Student: A tryptophan sits on a helix at the binding site of this target, an SgcJ/EcaC family oxidoreductase from Actinomycetes.

The target sequence is: MNDTVENFLARITQAWNNADAAAYAREFTEDATYVIFLGDALRGREEIERTHHDVLTKWQRGTKLVVEPVAVTELDRDVATVLTVGGIGADEPIEHDKFQTFTLVRRDGRWRCAAFQNTEMSDRAKRMSHS

The starting minibinder, of 81 residues, is: MLRLRPEIIEALVFVIDVIDTSQLSGSERRFLRRMRRKVRTEGLTREELFTILDIHFDNPEGDSEIHRKARRLARRISSGF

Co-folded model of the target and the binder:
Amino acid sequence: MNDTVENFLARITQAWNNADAAAYAREFTEDATYVIFLGDALRGREEIERTHHDVLTKWQRGTKLVVEPVAVTELDRDVATVLTVGGIGADEPIEHDKFQTFTLVRRDGRWRCAAFQNTEMSDRAKRMSHS
Amino acid sequence: MLRLRPEIIEALVFVIDVIDTSQLSGSERRFLRRMRRKVRTEGLTREELFTILDIHFDNPEGDSEIHRKARRLARRISSGF
């Protein structure tokens, strides 16, 4: 079975929407970096899981994650970067007001994220993407 | 220690100020007072931020514009995404 970048994106989305922090964190490498917009970095799968337990079951309970690929760049056979647009929200339609960059590695036939960063769109970018 | 941008500092102060303390323990009330001072002067640890968020989300609030604003700000701060 050949795993795809789309399968990876579906798995993180499903994990978020199911409020499953263990499943969400499993999509990251053991030593992944995860930069939140507050200007802090989570280090490693354990910290990602621990933080997202409260995020998914309490603080963001009832929200859904949406991400759409904008560009997939295969840097090597088992290394890719993915630019997405998306966001989270409780009410449809969920605004695509953020850009995400994922650095993905494939090991043992499965894509996982080694580095993640999320950035709010500028006002200009929002106008361009919503027109 | 989290180095927070000024807009996030003000959002946290607003969230703290809106929390209904009538049902909080004495230790929780003292903690929030300390955090309100600390966020403007020293910043917060991640654990301190998470405790503020837990107190906010564990204590339901009214539906006035002030309460809706506090919920929006707390959700933004707690996104994890």
């Amino acid at each position: 079975m050949n795993d795809t970048v789309e399968n990876f994106l579906a798995r993180i989305t499903q994990a978020w929407n199911n409020a499953d922090a263990a499943a969400y964190a499993r999509e990251f490498t053991e030593d992944a970096t995860y930069v939140i917009f507050l200007g802090d970095a989570l280090r490693g799968r354990e910290e990602i899981e621990r933080t997202h337990h409260d995020v998914l079951t309490k603080w963001q309970r009832g929200t859904k994650l949406v991400v759409e690929p904008v560009a997939v760049t295969e840097l090597d056979r088992d290394v890719a970067t993915v630019l997405t647009v998306g966001g989270i929200g409780a009410d449809e339609p969920i605004e695509h007001d953020k850009f995400q960059t994922f650095t993905l590695v494939r090991r043992d036939g499965r894509w996982r994220c080694a580095a993640f960063q999320n950035t709010e769109m500028s006002d200009r970018a929002k106008r361009m993407s919503h027109s | 220690m989290l180095r927070l941008r000024p807009e996030i500092i003000e959002a946290l102060v607003f969230v703290i100020d809106v929390i209904d303390t009538s049902q909080l323990s004495g230790s929780e009330r003292r903690f929030l007072r300390r955090m309100r001072r600390k966020v403007r002067t020293e910043g917060l640890t991640r654990e301190e931020l998470f405790t503020i968020l837990d107190i906010h989300f564990d204590n339901p609030e009214g539906d006035s514009e002030i309460h809706r604003k506090a919920r929006r700000l707390a959700r933004r701060i707690s996104s994890g995404f």

How does the binder meet that tryptophan?

Tutor: Target W59 touches binder F50, L53, D54 and F57 from helix 3, and S78 from helix 4. All structures and binding effects here are computed predictions, with no laboratory measurement behind them. Each candidate is made from, and compared with, the best design so far, called the reference.

Student: Take R5K+L49I+D54Y+F57M. Binder R5 and L49 graze target F37 and L38 respectively. Binder D54 forms a salt bridge with target K58 and a hydrogen bond with W59, and F57 rests against both.

Tutor: This candidate ranks lower and has no reliable pose. Changing two partners of target K58 and W59 may be responsible, but the four mutations cannot be separated.

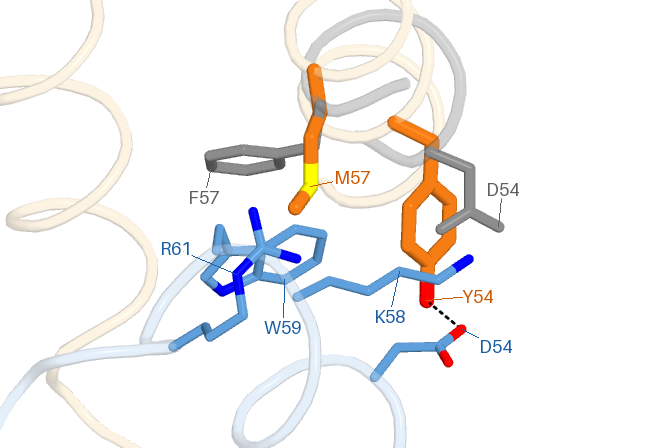
D54Y+F57M, with old side chains gray, new ones orange, and target D54, K58, W59 and R61 blue. In every panel, a dashed line is a polar contact in that particular model; the text goes by what most predictions agree on, which may be fewer bonds.

Student: What about S78K? The serine lies against target W59 and hydrogen-bonds to Q60.

Tutor: It comes out behind in the prediction. The binder cannot be placed with confidence, perhaps because a long, charged lysine fits poorly where a small hydroxyl sits.

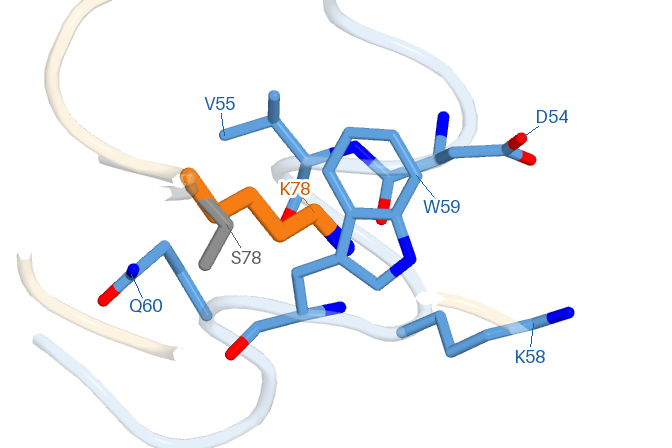
S78K laid onto the earlier pose, with target K58, W59 and Q60.

Student: And R46L+D54Y? Binder R46, on helix 3, makes salt bridges with target D40 and E47, bonds to the A41 backbone and touches L42. Binder D54 holds target K58 and W59.

Tutor: The ranking is about level, so the reference stays. The pose shifts: leucine meets target V55, while tyrosine lies against W59 and bonds to its backbone. New backbone bonds from binder R3 and R5 may help offset the lost salt bridges.

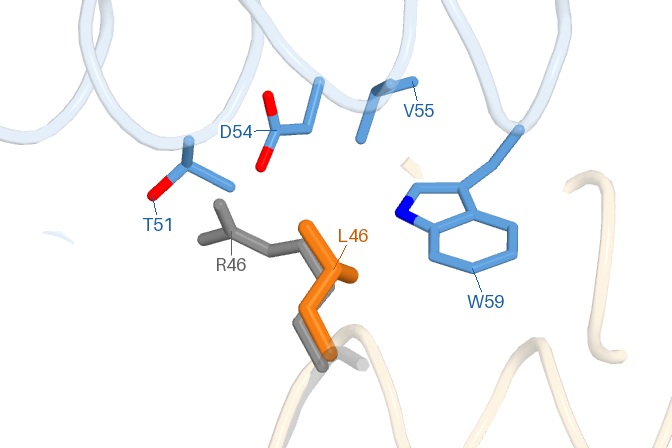
R46L, with the old binder laid onto the new pose beside target T51, D54, V55 and W59.

Student: R46V+I77V replaces the same arginine, plus a helix 4 isoleucine that brushes target F37 and L38.

Tutor: That pair is inferior by the score. V46 finds no lasting partner, and V77 only skims target L38. Losing the arginine's contacts without compensation could explain it, though I77V may contribute.

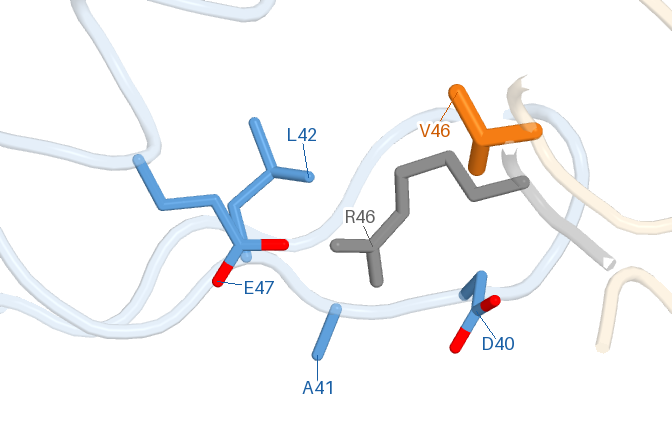
R46V with target D40, A41, L42 and E47.

Student: How does D54I+F81I fare? Besides that aspartate beside target K58 and W59, it changes the binder's last residue, which nestles against target W16, L65, Q100, F116 and N118.

Tutor: It ranks far lower, with no dependable pose. Isoleucine cannot make the aspartate's polar contacts, which is one plausible cost, but neither mutation is isolated.

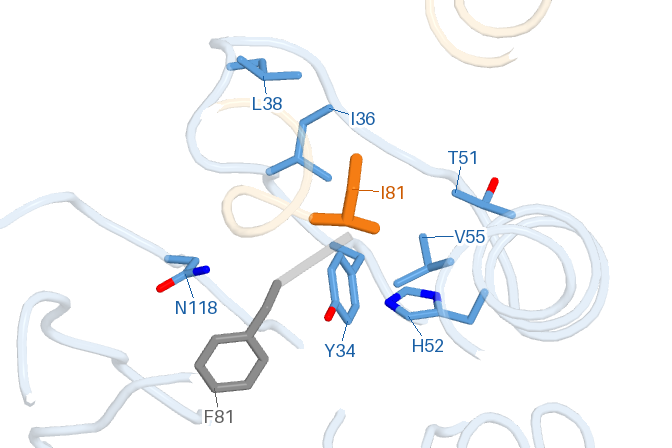
F81I with target Y34, I36, H52, V55 and N118.

Student: What about D54N alone? Along with its bonds to target K58 and W59, binder D54 sits close to the target's own D54.

Tutor: The modelled interface improves, and this becomes the reference. Asparagine hydrogen-bonds to target D54 and W59 and leans on the tryptophan. A neutral amide of similar size probably turns repulsion between two acids into a bond, outweighing the lost salt bridge.

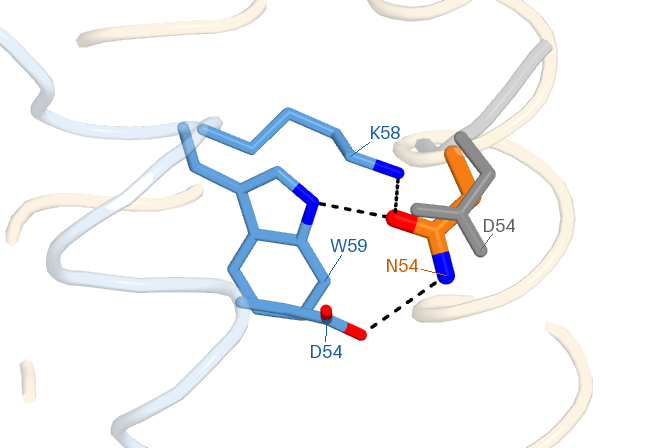
D54N with target D54, K58 and W59.

Student: Consider R3N+R46A. Binder R3, in the opening loop, grazes target L38, while R46 still engages target D40, A41, L42 and E47.

Tutor: This is predicted to boost binding, and both mutations carry forward. N3 makes a backbone-to-backbone hydrogen bond with target L38, binder L2 gains contact with L38 too, and A46 touches target D40. A better-seated loop may make the salt bridges dispensable, though the credit belongs to the pair.

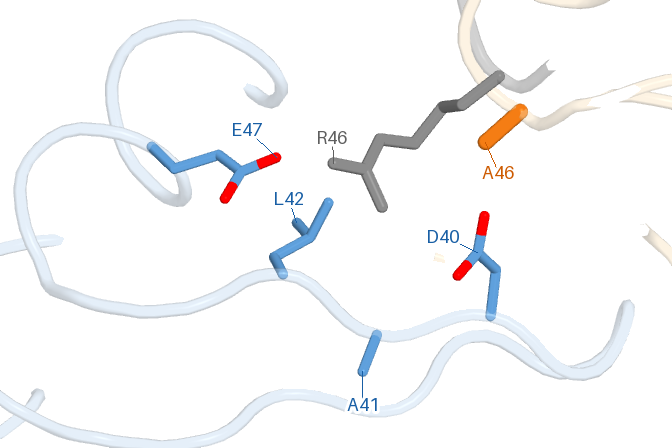
R46A with target D40, A41, L42 and E47.

Student: What happens with L2T+R5H+F50E+D58F? In the reference, L2 touches target L38 and D40, and F50 touches T51 and W59. Binder R5 and D58 form salt bridges with target E120 and K58 respectively.

Tutor: The modelled interface deteriorates sharply. The binder shifts, and T2, H5 and F58 have no stable partners. E50 still meets target W59 but brings its negative charge near target D54. Repulsion and lost contacts probably add up.

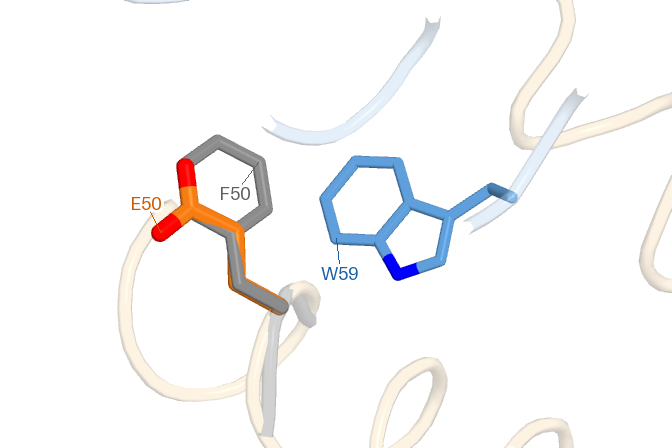
F50E, with the old binder laid onto the new pose beside target W59.

Student: And F57L? That ring rests against target K58 and W59.

Tutor: It comes out far behind in the prediction. Leucine hardly reaches W59, and the binder's opening loop rearranges its contacts. Being hydrophobic seems insufficient here without the ring's reach and broad face.

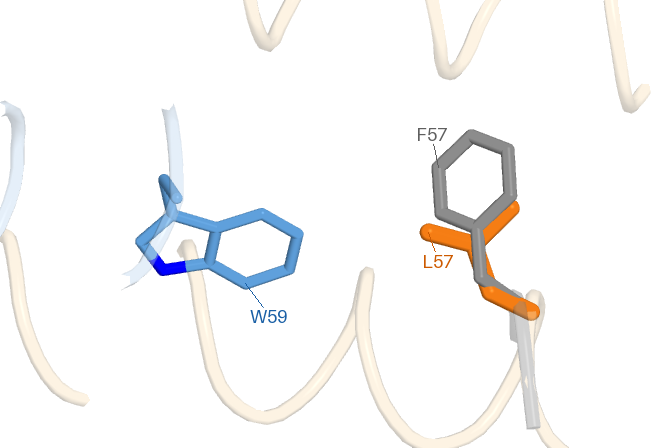
F57L, with the old binder laid onto the new pose beside target W59.

Student: S79E changes a serine in the binder's tail that touches target I88 and hydrogen-bonds to K98.

Tutor: It is predicted to diminish binding. Glutamate gains a salt bridge with K98 but also approaches target D97, and binder R75 and G80 lose contacts. The neighbouring acid and the disturbed tail likely cost more than the bridge provides.

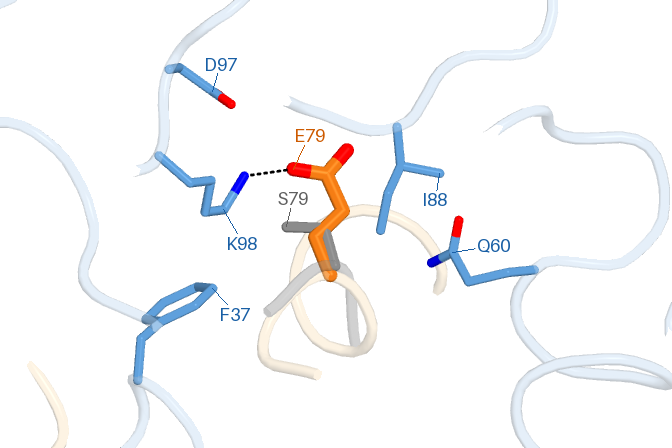
S79E with target I88, D97 and K98.

Student: What of R5F+F57R? Binder R5 pairs with target E120, and F57 covers target K58 and W59.

Tutor: This candidate is far inferior by the score, and no trustworthy pose emerges. Arginine would replace the ring with a positive charge near target K58, a plausible penalty, although losing the E120 bridge may matter too.

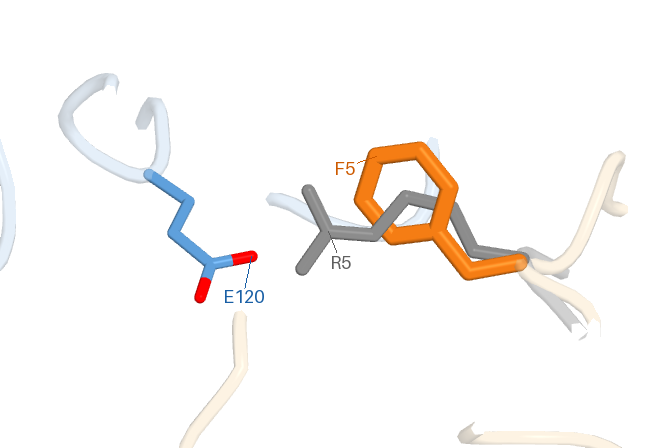
R5F laid onto the earlier pose, with target E120.

Student: How about I55L, at a helix 3 position with no persistent target contact?

Tutor: The ranking is essentially unchanged, and the reference stands. Leucine makes no persistent contact either, so this conservative swap probably leaves the binding face alone.

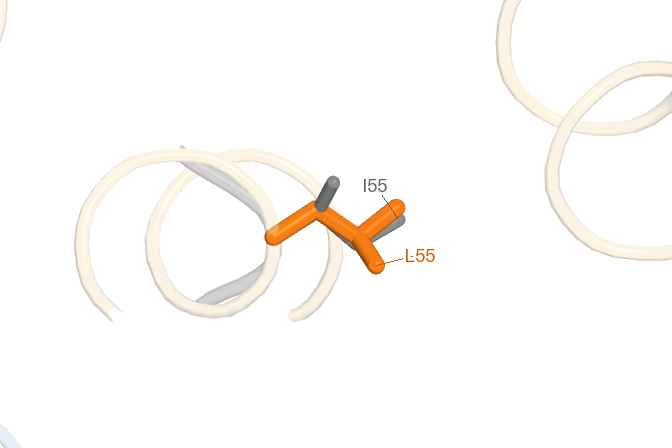
I55L, with no target residue close enough to draw.

Student: And I8Q, on helix 1? In the current reference, that isoleucine has no stable hold on the target.

Tutor: It ranks higher and joins the reference. Glutamine only brushes target F37, L38 and E120. Elsewhere, binder L4 gains contact with L38, the F81 backbone trades target N118 for Y34, and binder R75 loses contacts. These changes do not clearly explain the gain.

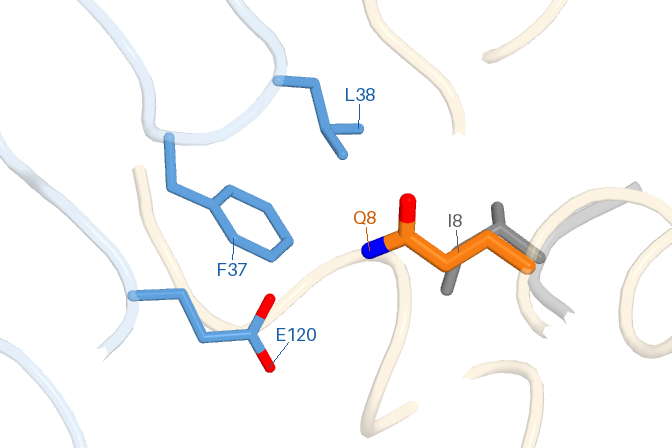
I8Q with target F37, L38 and E120.

Student: I19T alters a binder loop residue that has no regular target partner.

Tutor: It comes out about even and is not kept. Threonine also stays clear of the target, which probably explains the indifference, though the binder's F81 backbone regains its bond to target N118.

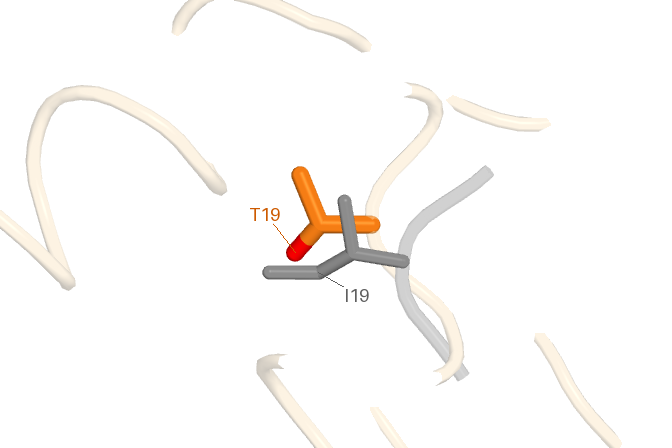
I19T, with no target residue near enough to show.

Student: What does N54K do? The asparagine hydrogen-bonds to target D54 and W59.

Tutor: It is predicted to diminish binding greatly. Lysine loses both bonds and sits near the like-charged target K58. With an acid and a base both close by, this spot apparently suits a neutral amide better than either charge.

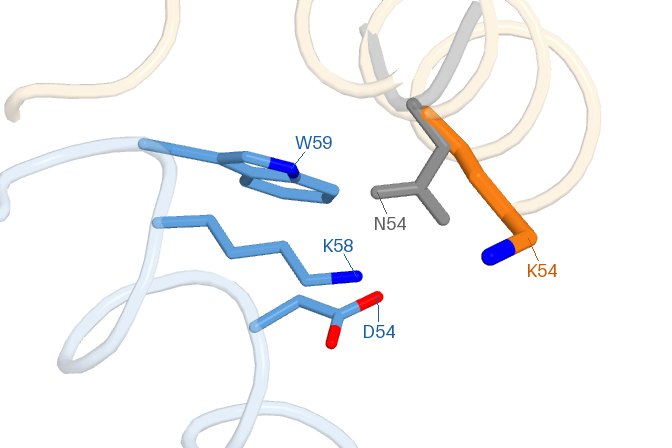
N54K with target D54, K58 and W59.

Student: And A11G+E65P+R76E+F81I? Binder A11 on helix 1 and E65 on helix 4 lack lasting target contacts, and R76 grazes target F37. F81 now lies against target I36, T51, V55 and W59, its backbone bonded to Y34.

Tutor: This candidate is superior by the score and becomes the reference. I81 fits against target I36, V55 and W59, with a backbone bond to H52. G11 and P65 make no lasting contact, and E76 still grazes F37. Branched isoleucine may suit that hydrophobic patch, but no single mutation can be credited. F81I also appears in the much weaker-ranked D54I+F81I, so its company seems to matter.

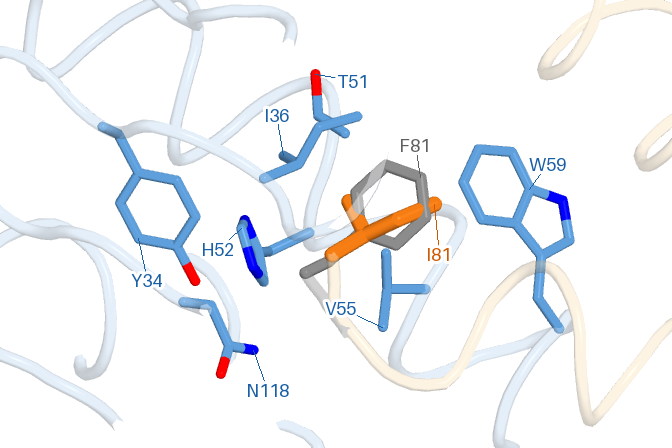
F81I with target I36, H52, V55 and W59.

Student: Which design is best overall?

Tutor: The one carrying R3N+I8Q+A11G+R46A+D54N+E65P+R76E+F81I. It ranks far higher than the start, and its interface is predicted with confidence.

Its sequence is: MLNLRPEQIEGLVFVIDVIDTSQLSGSERRFLRRMRRKVRTEGLTAEELFTILNIHFDNPEGDSPIHRKARRLAREISSGI

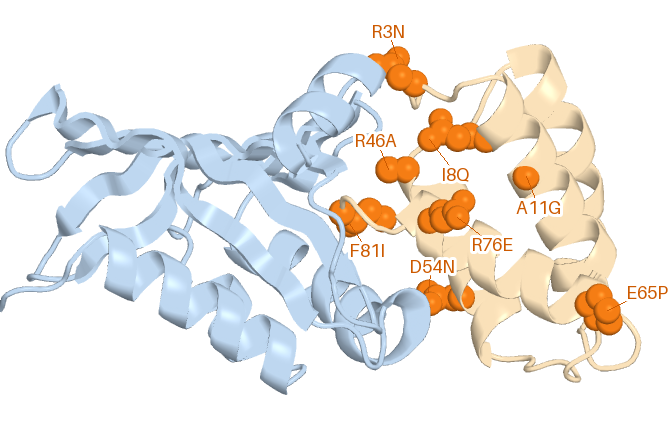
The whole final complex, with the target pale blue, the binder pale orange and side chains that differ from the start as orange spheres.

Student: So what does this target want from a binder?

Tutor: The predictions favor surrounding target W59 with hydrophobic side chains at binder positions 50, 53, 57 and 81, with an aromatic ring at 57. They favor a neutral amide at 54, bonding to target D54 and W59, and small serines at 78 and 79 for target Q60 and K98.

Around that core, the best model lays the binder's opening loop along target L38 and keeps salt bridges from R5 to target E120 and from D58 to target K58. Those bridges, like F50, are only changed in combinations, so their individual worth is less certain. Glutamine is preferred to isoleucine at 8, and alanine serves at 46 alongside N3.

The predictions argue against shrinking F57, putting lysine at 78, or placing a charge beside a like charge on the target, as at binder positions 54 and 79, even when a salt bridge comes with it.